# Sel1 repeat-containing protein (Brucellaceae): antibody Fv edit log

The target was a Sel1 repeat-containing protein from Brucellaceae; the sequence used may be one domain of it.

Target sequence: MVQSQSLLQRDKPATQDRILLELGLKYAIGRDCEIDVVEAHKWLNIAAIRGNQKAARMRNQVAATMSKSELAAALRGARDWMNAH

Starting antibody Fv (H: heavy chain, L: light chain, each numbered sequentially): VH: EVQLVESGPALVKPTQTLTLTCSFSGFSLSTSGVGVSWIRQPPGKALEWLALISYVHDEDYITYSSSLKTRLTISKDTSKSQVVLTMTNMDPVDTATYYCARLPPPLLPFLYYFDLWGRGTLVTVSS VL: QPVLTQPPSASGTPGQRVTISCSGSSSNIGYQSVSWYQQVPGTAPKLLIYGNSNRPSGVPDRFSGSKSATSASLAISGLQSEDEADYYCAAVDVDTDNALVFGGGTKLTVL

Predicted starting complex, target first:
Amino acid sequence: MVQSQSLLQRDKPATQDRILLELGLKYAIGRDCEIDVVEAHKWLNIAAIRGNQKAARMRNQVAATMSKSELAAALRGARDWMNAH
Amino acid sequence: EVQLVESGPALVKPTQTLTLTCSFSGFSLSTSGVGVSWIRQPPGKALEWLALISYVHDEDYITYSSSLKTRLTISKDTSKSQVVLTMTNMDPVDTATYYCARLPPPLLPFLYYFDLWGRGTLVTVSS
Amino acid sequence: QPVLTQPPSASGTPGQRVTISCSGSSSNIGYQSVSWYQQVPGTAPKLLIYGNSNRPSGVPDRFSGSKSATSASLAISGLQSEDEADYYCAAVDVDTDNALVFGGGTKLTVL
């Protein structure tokens, strides 16, 4: 019983984390959109905060291409999104 | 024309610290998205990446090989057009040709490659 | 096991098409771009392919790169004797703190 619930809960967050990672990737490489490093960092950061280590490392790669103002905007966007959801 | 040239000692004794200098021309580390990397190759063996320093939006970004990071320091002197690698506690297994190479602008996420390489400098570590 | 796996050797005759594989994972080739380097013995490496499939100026169009899932491929069409060299793939690997990693190299012999 407990083991089954733990696996289901982990599967749900891992699935959401993969969706967030793919959204960050979309903006980072410009798949079906213009490249937007602010959106890319925001979504990868949300996935990273939720425990996705690959997303955390990819977020750091995006951060290394950003200005300080872009980074500040991405951090605000992630915070605002997480507070509303 | 863009050039990179490695310099440093040809012979180092075990436990000593190696200092290598990459002198470059035809580009500047004041250009955003440009970087310089160090790569080594033991005789007859594969390429091994060591370190990268890049300049983006007035900040330096540094990455190191995970297995060697406690032994490596990379730094730059933009006014001299030089990048310096220091590697501590040298051992005979560190005998290799050491290359510096350029990461060209613009730096985009997930897009890392070296478009120009120096000729390399052989460093032998032996008693 | 190496992070990026290449066959240790490959061969072909002049005029043939040969391919060199580079096998990785979702932590590297899956989300990261691949570059390829040619190294003639006794010389420094030379960039052949960046961004999975882009050729820099001066590289003949008989060299091509591609990527599918977690593997990359370098193809050489119209093989020539001067193509005899070592070939390396490279990509960032996020599982080793975003270190750049080279494959083990492939020695191409032109028969």

Every structure and every outcome on this page was computed; none of the binding was measured in an assay.

## Trials

Trial 1. The edit was tyrosine in place of H:Phe110, in CDR-H3 of the starting design. Predicted affinity was lower, so phenylalanine stayed. H:Phe110 had lain against the target's Leu25, Ala28, Ile29, Met58, Gln61 and Val62. Tyrosine kept all of these except Val62, and its side chain added a hydrogen bond to the backbone of the target's Met58. Elsewhere, L:Tyr31 lost its contact with the target's Leu21 and its hydrogen bond to Glu22. The added hydroxyl was probably a poor fit for such a greasy patch.

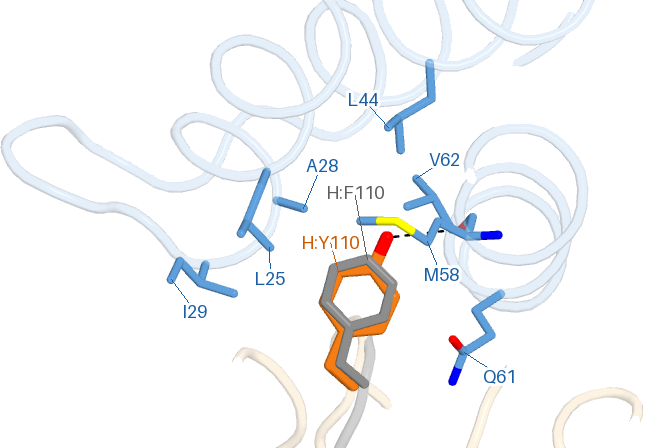
Tyrosine (orange) in place of H:Phe110 (gray), with the target's Leu25, Ala28, Ile29, Leu44, Met58, Gln61 and Val62 in blue. Dashes in these pictures mark polar contacts in a single prediction; the text follows the consensus of the predictions, so the two can differ.

Trial 2. At the same CDR-H3 position, the edit was glycine in place of H:Phe110. Predicted affinity was far lower, and the edit was dropped. With no side chain, the residue kept only a backbone hydrogen bond to the target's Gln61. Nearby, H:Pro109 lost the target's Ala28, while L:Tyr31 gave up Leu21 and Met58 and gained Ile29. The likely reason is the loss of a large hydrophobic ring from a mostly hydrophobic surface.

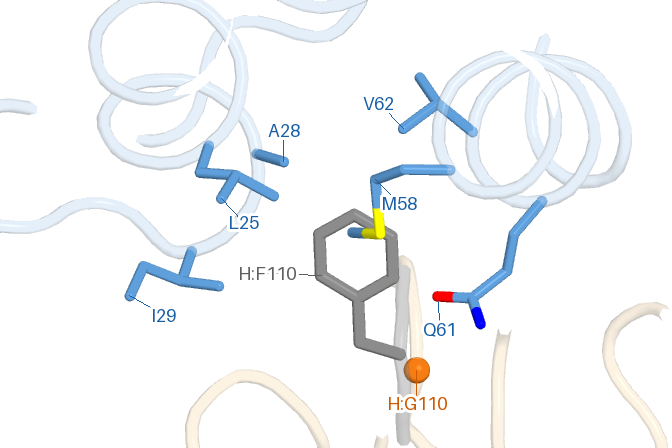
Glycine in place of H:Phe110, with the target's Leu25, Ala28, Ile29, Met58, Gln61 and Val62.

Trial 3. Here the edit was lysine in place of L:Tyr31, in CDR-L1. Predicted affinity was far lower; tyrosine was kept. L:Tyr31 had touched the target's Leu21, Leu25, Lys54 and Met58 and hydrogen-bonded to Glu22. The lysine variant could not be placed on the target with any confidence, so its contacts are unknown. Swapping an aromatic ring for a positive charge, close to the target's own Lys54, may have been unfavorable.

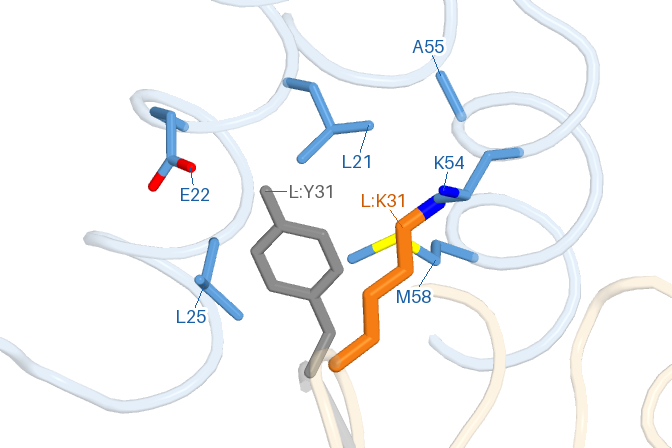
Lysine in place of L:Tyr31, laid onto the earlier design's pose, with the target's Leu21, Glu22, Leu25, Lys54, Ala55 and Met58.

Trial 4. The edit was asparagine in place of H:Leu108, in CDR-H3. Predicted affinity was higher, and H:Asn108 was carried forward. The leucine had made only a marginal contact with the target's Thr65, whereas asparagine settled against Ile29. In CDR-H2, the side chain of H:His57 gained a hydrogen bond to the backbone of the target's Ser67; H:Leu107 lost its contact with Thr65. These small exchanges explain the gain only in part, since asparagine is not an obvious partner for isoleucine.

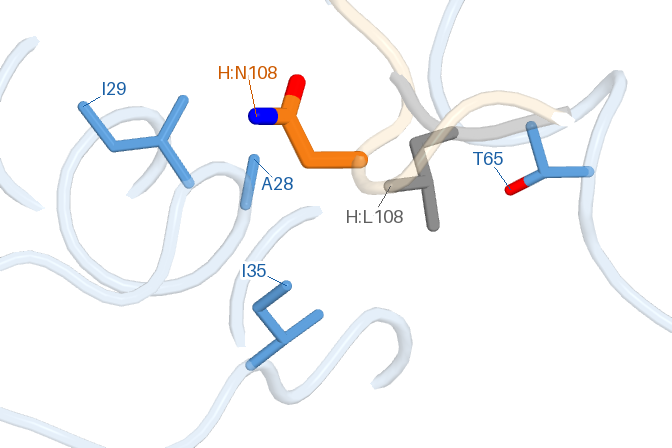
Asparagine in place of H:Leu108, with the target's Ala28, Ile29, Ile35 and Thr65.

Trial 5. Phenylalanine in place of L:Tyr31 was the edit, which removes just the hydroxyl from this CDR-L1 side chain. Predicted affinity was far lower, and the best design so far was unchanged. In that design, L:Tyr31 touched the target's Leu21 and Met58 and hydrogen-bonded to Glu22. Phenylalanine touched Leu21, Leu25, Lys54 and Met58, but the hydrogen bond was gone, as was a salt bridge between L:Asp97 and the target's Arg57. The loss of these polar contacts may have outweighed the extra packing, though their shares cannot be separated.

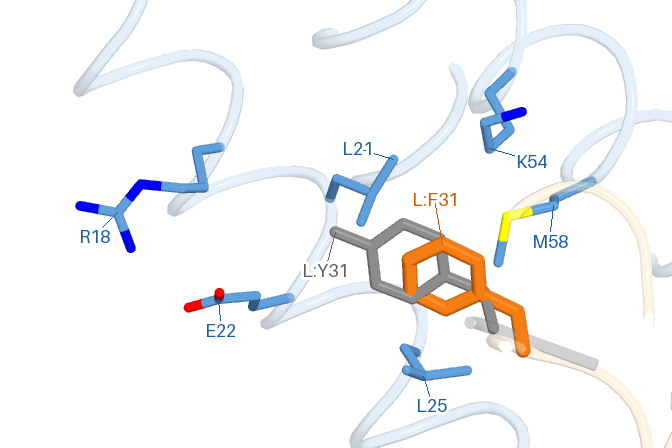
Phenylalanine in place of L:Tyr31, with the target's Arg18, Leu21, Glu22, Leu25, Lys54 and Met58.

Trial 6. Glycine in place of H:Phe110 was tried again, this time alongside H:Asn108. Predicted affinity was again far lower, and the edit was not kept. The ring's contacts with the target's Leu25, Ala28, Met58, Gln61 and Val62 shrank to a marginal one with Gln61, and the antibody moved on the target. CDR-H2 found some new partners, including a salt bridge from H:Asp58 to the target's Lys68, but H:Val56 lost Thr65. As before, the missing hydrophobic ring is the likeliest cause.

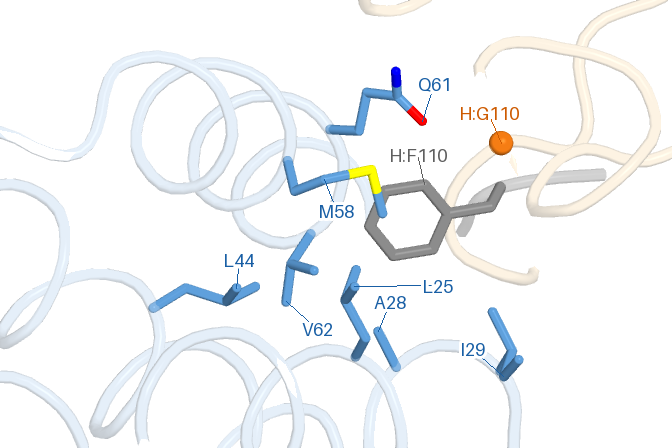
Glycine in place of H:Phe110 in the design carrying H:Asn108, with the target's Leu25, Ala28, Ile29, Leu44, Met58, Gln61 and Val62.

Trial 7. The edit was glycine in place of L:Tyr31. Predicted affinity was far lower, and tyrosine remained. Before the edit, this CDR-L1 residue touched the target's Leu21 and Met58 and hydrogen-bonded to Glu22. No dependable placement was predicted for the glycine variant, so new contacts cannot be described. Glycine has no side chain to supply either the ring or the hydroxyl, which fits the drop.

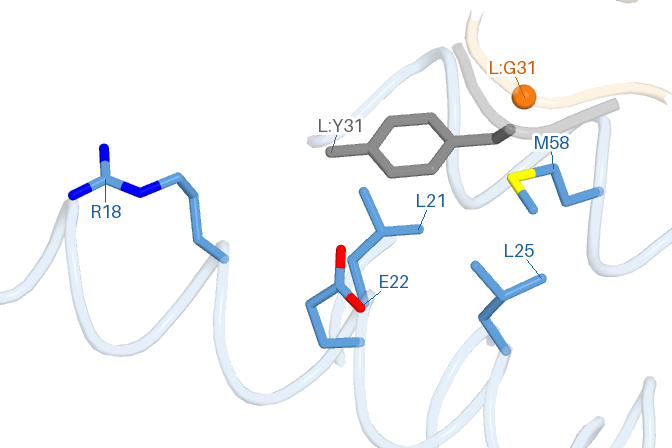
Glycine in place of L:Tyr31, with the target's Arg18, Leu21, Glu22, Leu25 and Met58.

Trial 8. Two CDR-H3 edits came together: methionine in place of H:Leu111 and asparagine in place of H:Tyr112. Predicted affinity was higher, and both were carried forward. Neither original residue had held a lasting contact with the target. Methionine made none either, and asparagine came only marginally close to the target's Gln61. Elsewhere, H:Val56 gained Ala64, while H:His57 lost its hydrogen bond to the backbone of Ser67. The contacts do not explain the gain, and neither edit can be credited alone.

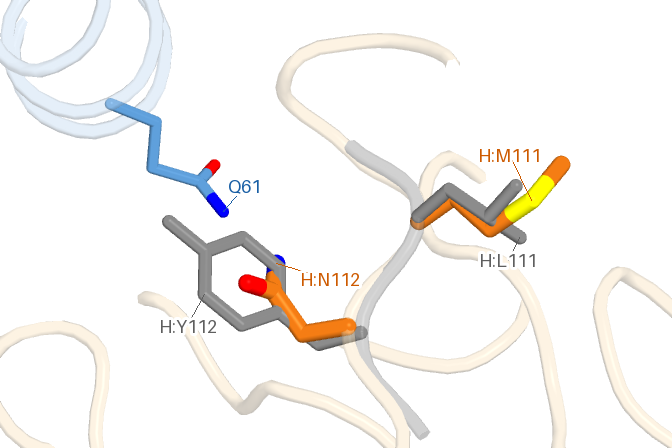
Asparagine in place of H:Tyr112 and methionine in place of H:Leu111, with the target's Gln61.

Trial 9. In CDR-H2, the edit was glycine in place of H:Val56. Predicted affinity was about the same, so the best design so far stood. Valine had rested against the target's Ala64 and Thr65; glycine kept only a slight contact with Ala64. Around the target's Lys68, a salt bridge from H:Glu59 was lost, while H:Asp58 gained a hydrogen bond to that lysine's backbone. The small valine side chain probably contributed little here.

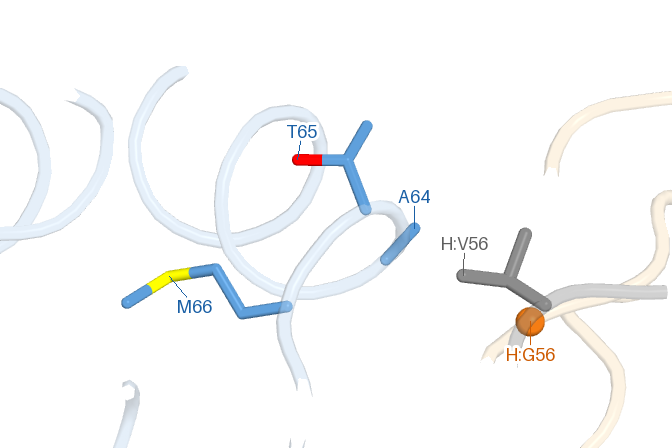
Glycine in place of H:Val56, with the target's Ala64, Thr65 and Met66.

Trial 10. This trial paired arginine in place of H:Asn108, in CDR-H3, with aspartate in place of L:Asn98, in CDR-L3. Predicted affinity was lower, and neither edit was kept. H:Asn108 had touched the target's Ile29; arginine made only marginal contacts with Ile35 and Thr65. L:Asn98 had touched Arg57 and Gln61, its side chain hydrogen-bonding to the backbone of Arg57, and aspartate held none of this. CDR-H2 also shifted partners toward the target's Ala63. The lost contacts at both positions fit the result, but the two effects cannot be told apart.

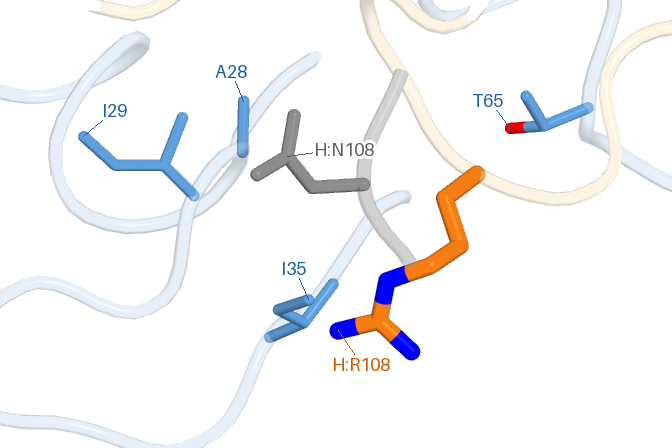
Arginine in place of H:Asn108, with the target's Ala28, Ile29, Ile35 and Thr65.

Trial 11. The edit was valine in place of L:Ser26, in CDR-L1. Predicted affinity was higher, and L:Val26 was carried forward. Serine had only grazed the target's Lys54, and valine made no lasting contact at all. The changes lay nearby: L:Asp95 formed a salt bridge with Lys54, and L:Val94 reached Met58. L:Tyr31 lost its hydrogen bond to Glu22, so that bond was not indispensable. The new pairing of opposite charges may account for part of the gain.

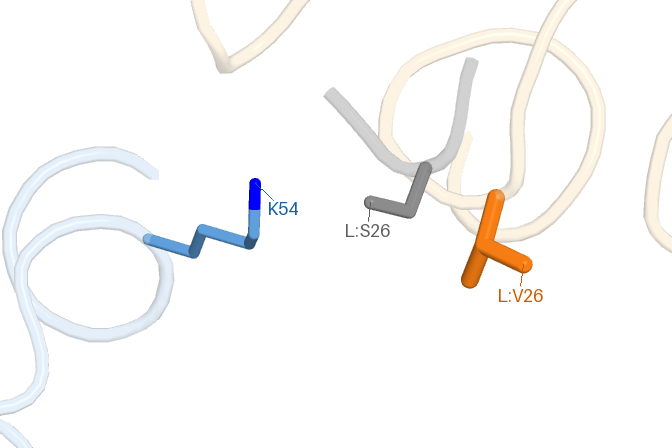
Valine in place of L:Ser26, with the target's Lys54.

Trial 12. Glutamate in place of L:Tyr31 was the edit. Predicted affinity was lower, and tyrosine stayed. L:Tyr31 now touched the target's Leu21, Leu25 and Met58. Glutamate kept Met58 and formed a salt bridge with Lys54, but left both leucines. Lys54 also lost its salt bridge with L:Asp95 and its hydrogen bond with L:Ser27. The new charge pair thus seems to have replaced existing polar contacts while hydrophobic ones were given up.

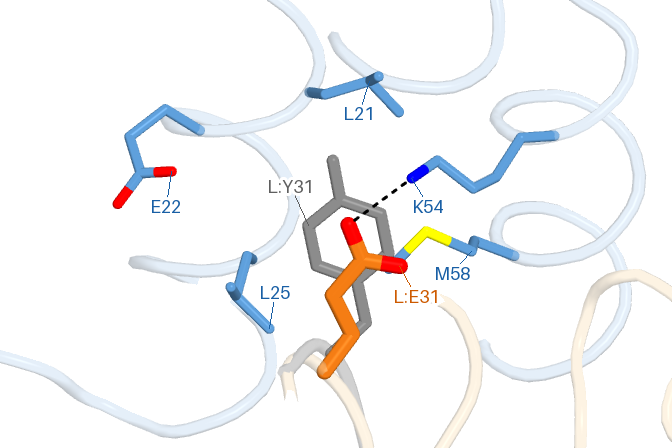
Glutamate in place of L:Tyr31, with the target's Leu21, Glu22, Leu25, Lys54 and Met58.

Trial 13. The edit was glycine in place of H:Pro109, in CDR-H3. Predicted affinity was far lower, and proline was retained. Proline had sat against the target's Ala28, Val62 and Thr65; glycine kept only a faint contact with Thr65. The whole antibody settled differently, with H:His57 leaving Met66 and Ser67 for Ala63 and Leu71. A new salt bridge from H:Asp58 to Lys68 did not make up for this. Losing proline's nonpolar bulk is a plausible cause, and glycine's greater flexibility may have added to it.

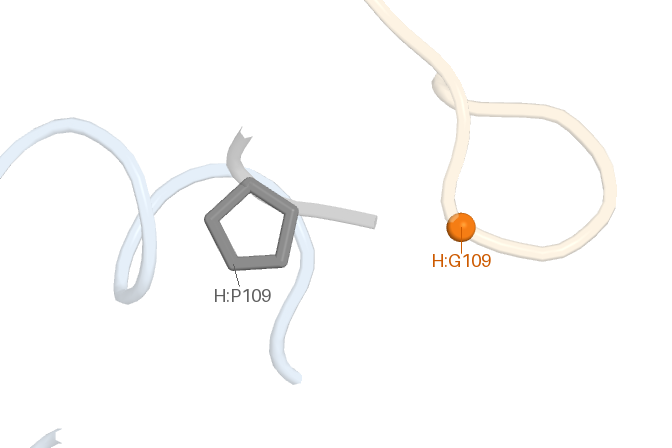
Glycine in place of H:Pro109, with the old binder laid onto the new pose and no target residue close enough to be drawn.

Trial 14. In CDR-L3, the edit was glutamate in place of L:Asp97. Predicted affinity was about the same, and aspartate was kept. Both side chains formed a salt bridge with the target's Arg57, and no other contact changed. The two acids carry the same charge and differ only in length, which probably explains the even result.

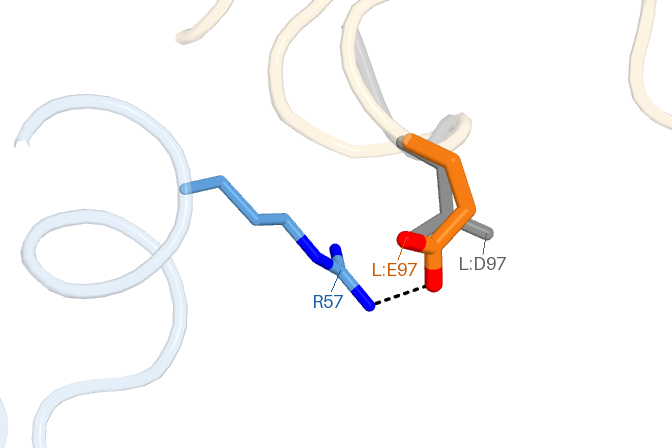
Glutamate in place of L:Asp97, with the target's Arg57.

Trial 15. Two heavy-chain edits were combined: asparagine in place of H:Val56, in CDR-H2, and leucine in place of H:Asn112, in CDR-H3. Predicted affinity hardly changed, and neither edit was adopted. Asparagine stayed against the target's Ala64 and hydrogen-bonded through its side chain to that residue's backbone, but lost Thr65. Leucine gave up the marginal contact with Gln61. The new hydrogen bond may have offset the lost packing, though a combined trial cannot show what each edit did.

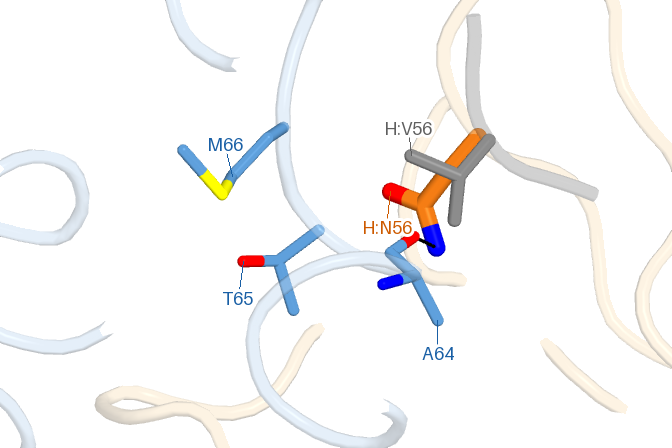
Asparagine in place of H:Val56, with the target's Ala64, Thr65 and Met66.

Trial 16. Glutamine in place of H:Pro109, in CDR-H3, was paired with proline in place of L:Gln32, in CDR-L1. Predicted affinity was far lower, and both edits were dropped. H:Pro109 had touched the target's Ala28, Val62 and Thr65, and L:Gln32 had hydrogen-bonded to Gln61. The double variant had no trustworthy placement. A polar side chain among nonpolar neighbors and a lost hydrogen bond would each fit the result, but the blame cannot be divided.

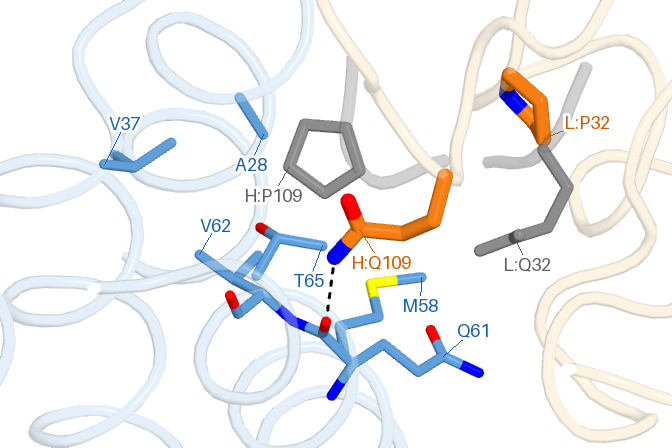
Glutamine in place of H:Pro109 and proline in place of L:Gln32, with the target's Ala28, Val37, Met58, Gln61, Val62 and Thr65.

Trial 17. The edit was tyrosine in place of L:Val94, in CDR-L3. Predicted affinity was far lower, and valine stayed. Tyrosine still touched the target's Lys54, Arg57 and Met58, but the residue's backbone hydrogen bond to Arg57 disappeared. Lys54 lost its salt bridge with L:Asp95 and its hydrogen bond with L:Ser27, while L:Tyr31 regained Glu22. The larger ring was probably too bulky for its neighbors to keep their places.

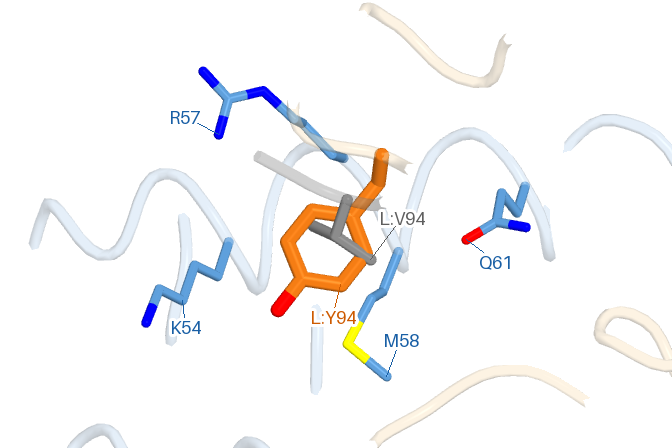
Tyrosine in place of L:Val94, with the target's Lys54, Arg57, Met58 and Gln61.

## Final design

The best design overall was the one reached in trial 11. It carried H:Asn108, H:Met111, H:Asn112 and L:Val26, and its predicted affinity was far higher than that of the starting design.

Final antibody Fv: VH: EVQLVESGPALVKPTQTLTLTCSFSGFSLSTSGVGVSWIRQPPGKALEWLALISYVHDEDYITYSSSLKTRLTISKDTSKSQVVLTMTNMDPVDTATYYCARLPPPLNPFMNYFDLWGRGTLVTVSS VL: QPVLTQPPSASGTPGQRVTISCSGSVSNIGYQSVSWYQQVPGTAPKLLIYGNSNRPSGVPDRFSGSKSATSASLAISGLQSEDEADYYCAAVDVDTDNALVFGGGTKLTVL

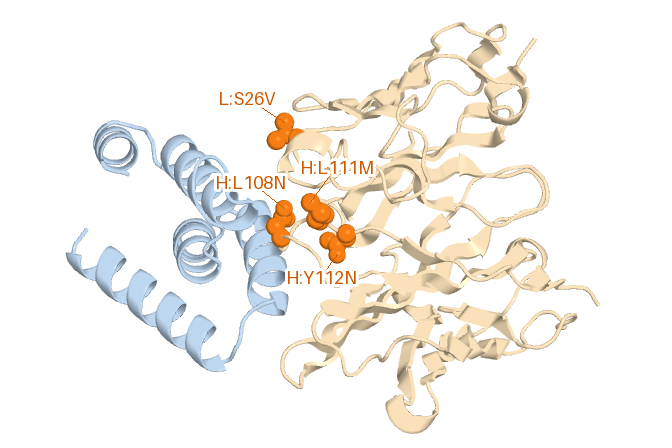
The whole final complex, with the target in pale blue, the binder in pale orange and the side chains that differ from the start as orange spheres.

## What this target wants from a binder

The predictions favored a hydrophobic center flanked by polar and charged contacts. At H:110, phenylalanine suited the patch formed by the target's Leu25, Ala28, Met58, Gln61 and Val62; tyrosine was worse and glycine much worse. Beside it, H:109 favored proline over glycine, and glutamine looked poor, though it was tested only with a second edit.

L:31 called for tyrosine. Phenylalanine, lysine and glycine were all far worse and glutamate was worse, so neither a ring alone nor a charge was enough. The hydrogen bond to the target's Glu22 may help, but the final design did without it.

Around the target's Lys54 and Arg57, acidic side chains were favored. Aspartate and glutamate served equally at L:97, and L:Asp95 appeared useful, although it was never edited. L:94 favored a small valine over a bulky tyrosine. Asparagine at L:98 is worth keeping, with some doubt, because its replacement was tested only in a pair.

Other positions gave more freedom or less certainty. H:56 tolerated glycine, and probably asparagine. Asparagine was favored over leucine at H:108, and valine over serine at L:26, though their own contacts explain little. The gain from H:Met111 and H:Asn112 belongs to the pair. The predictions advise against removing side chains from the hydrophobic center, placing charge at L:31 or adding bulk at L:94.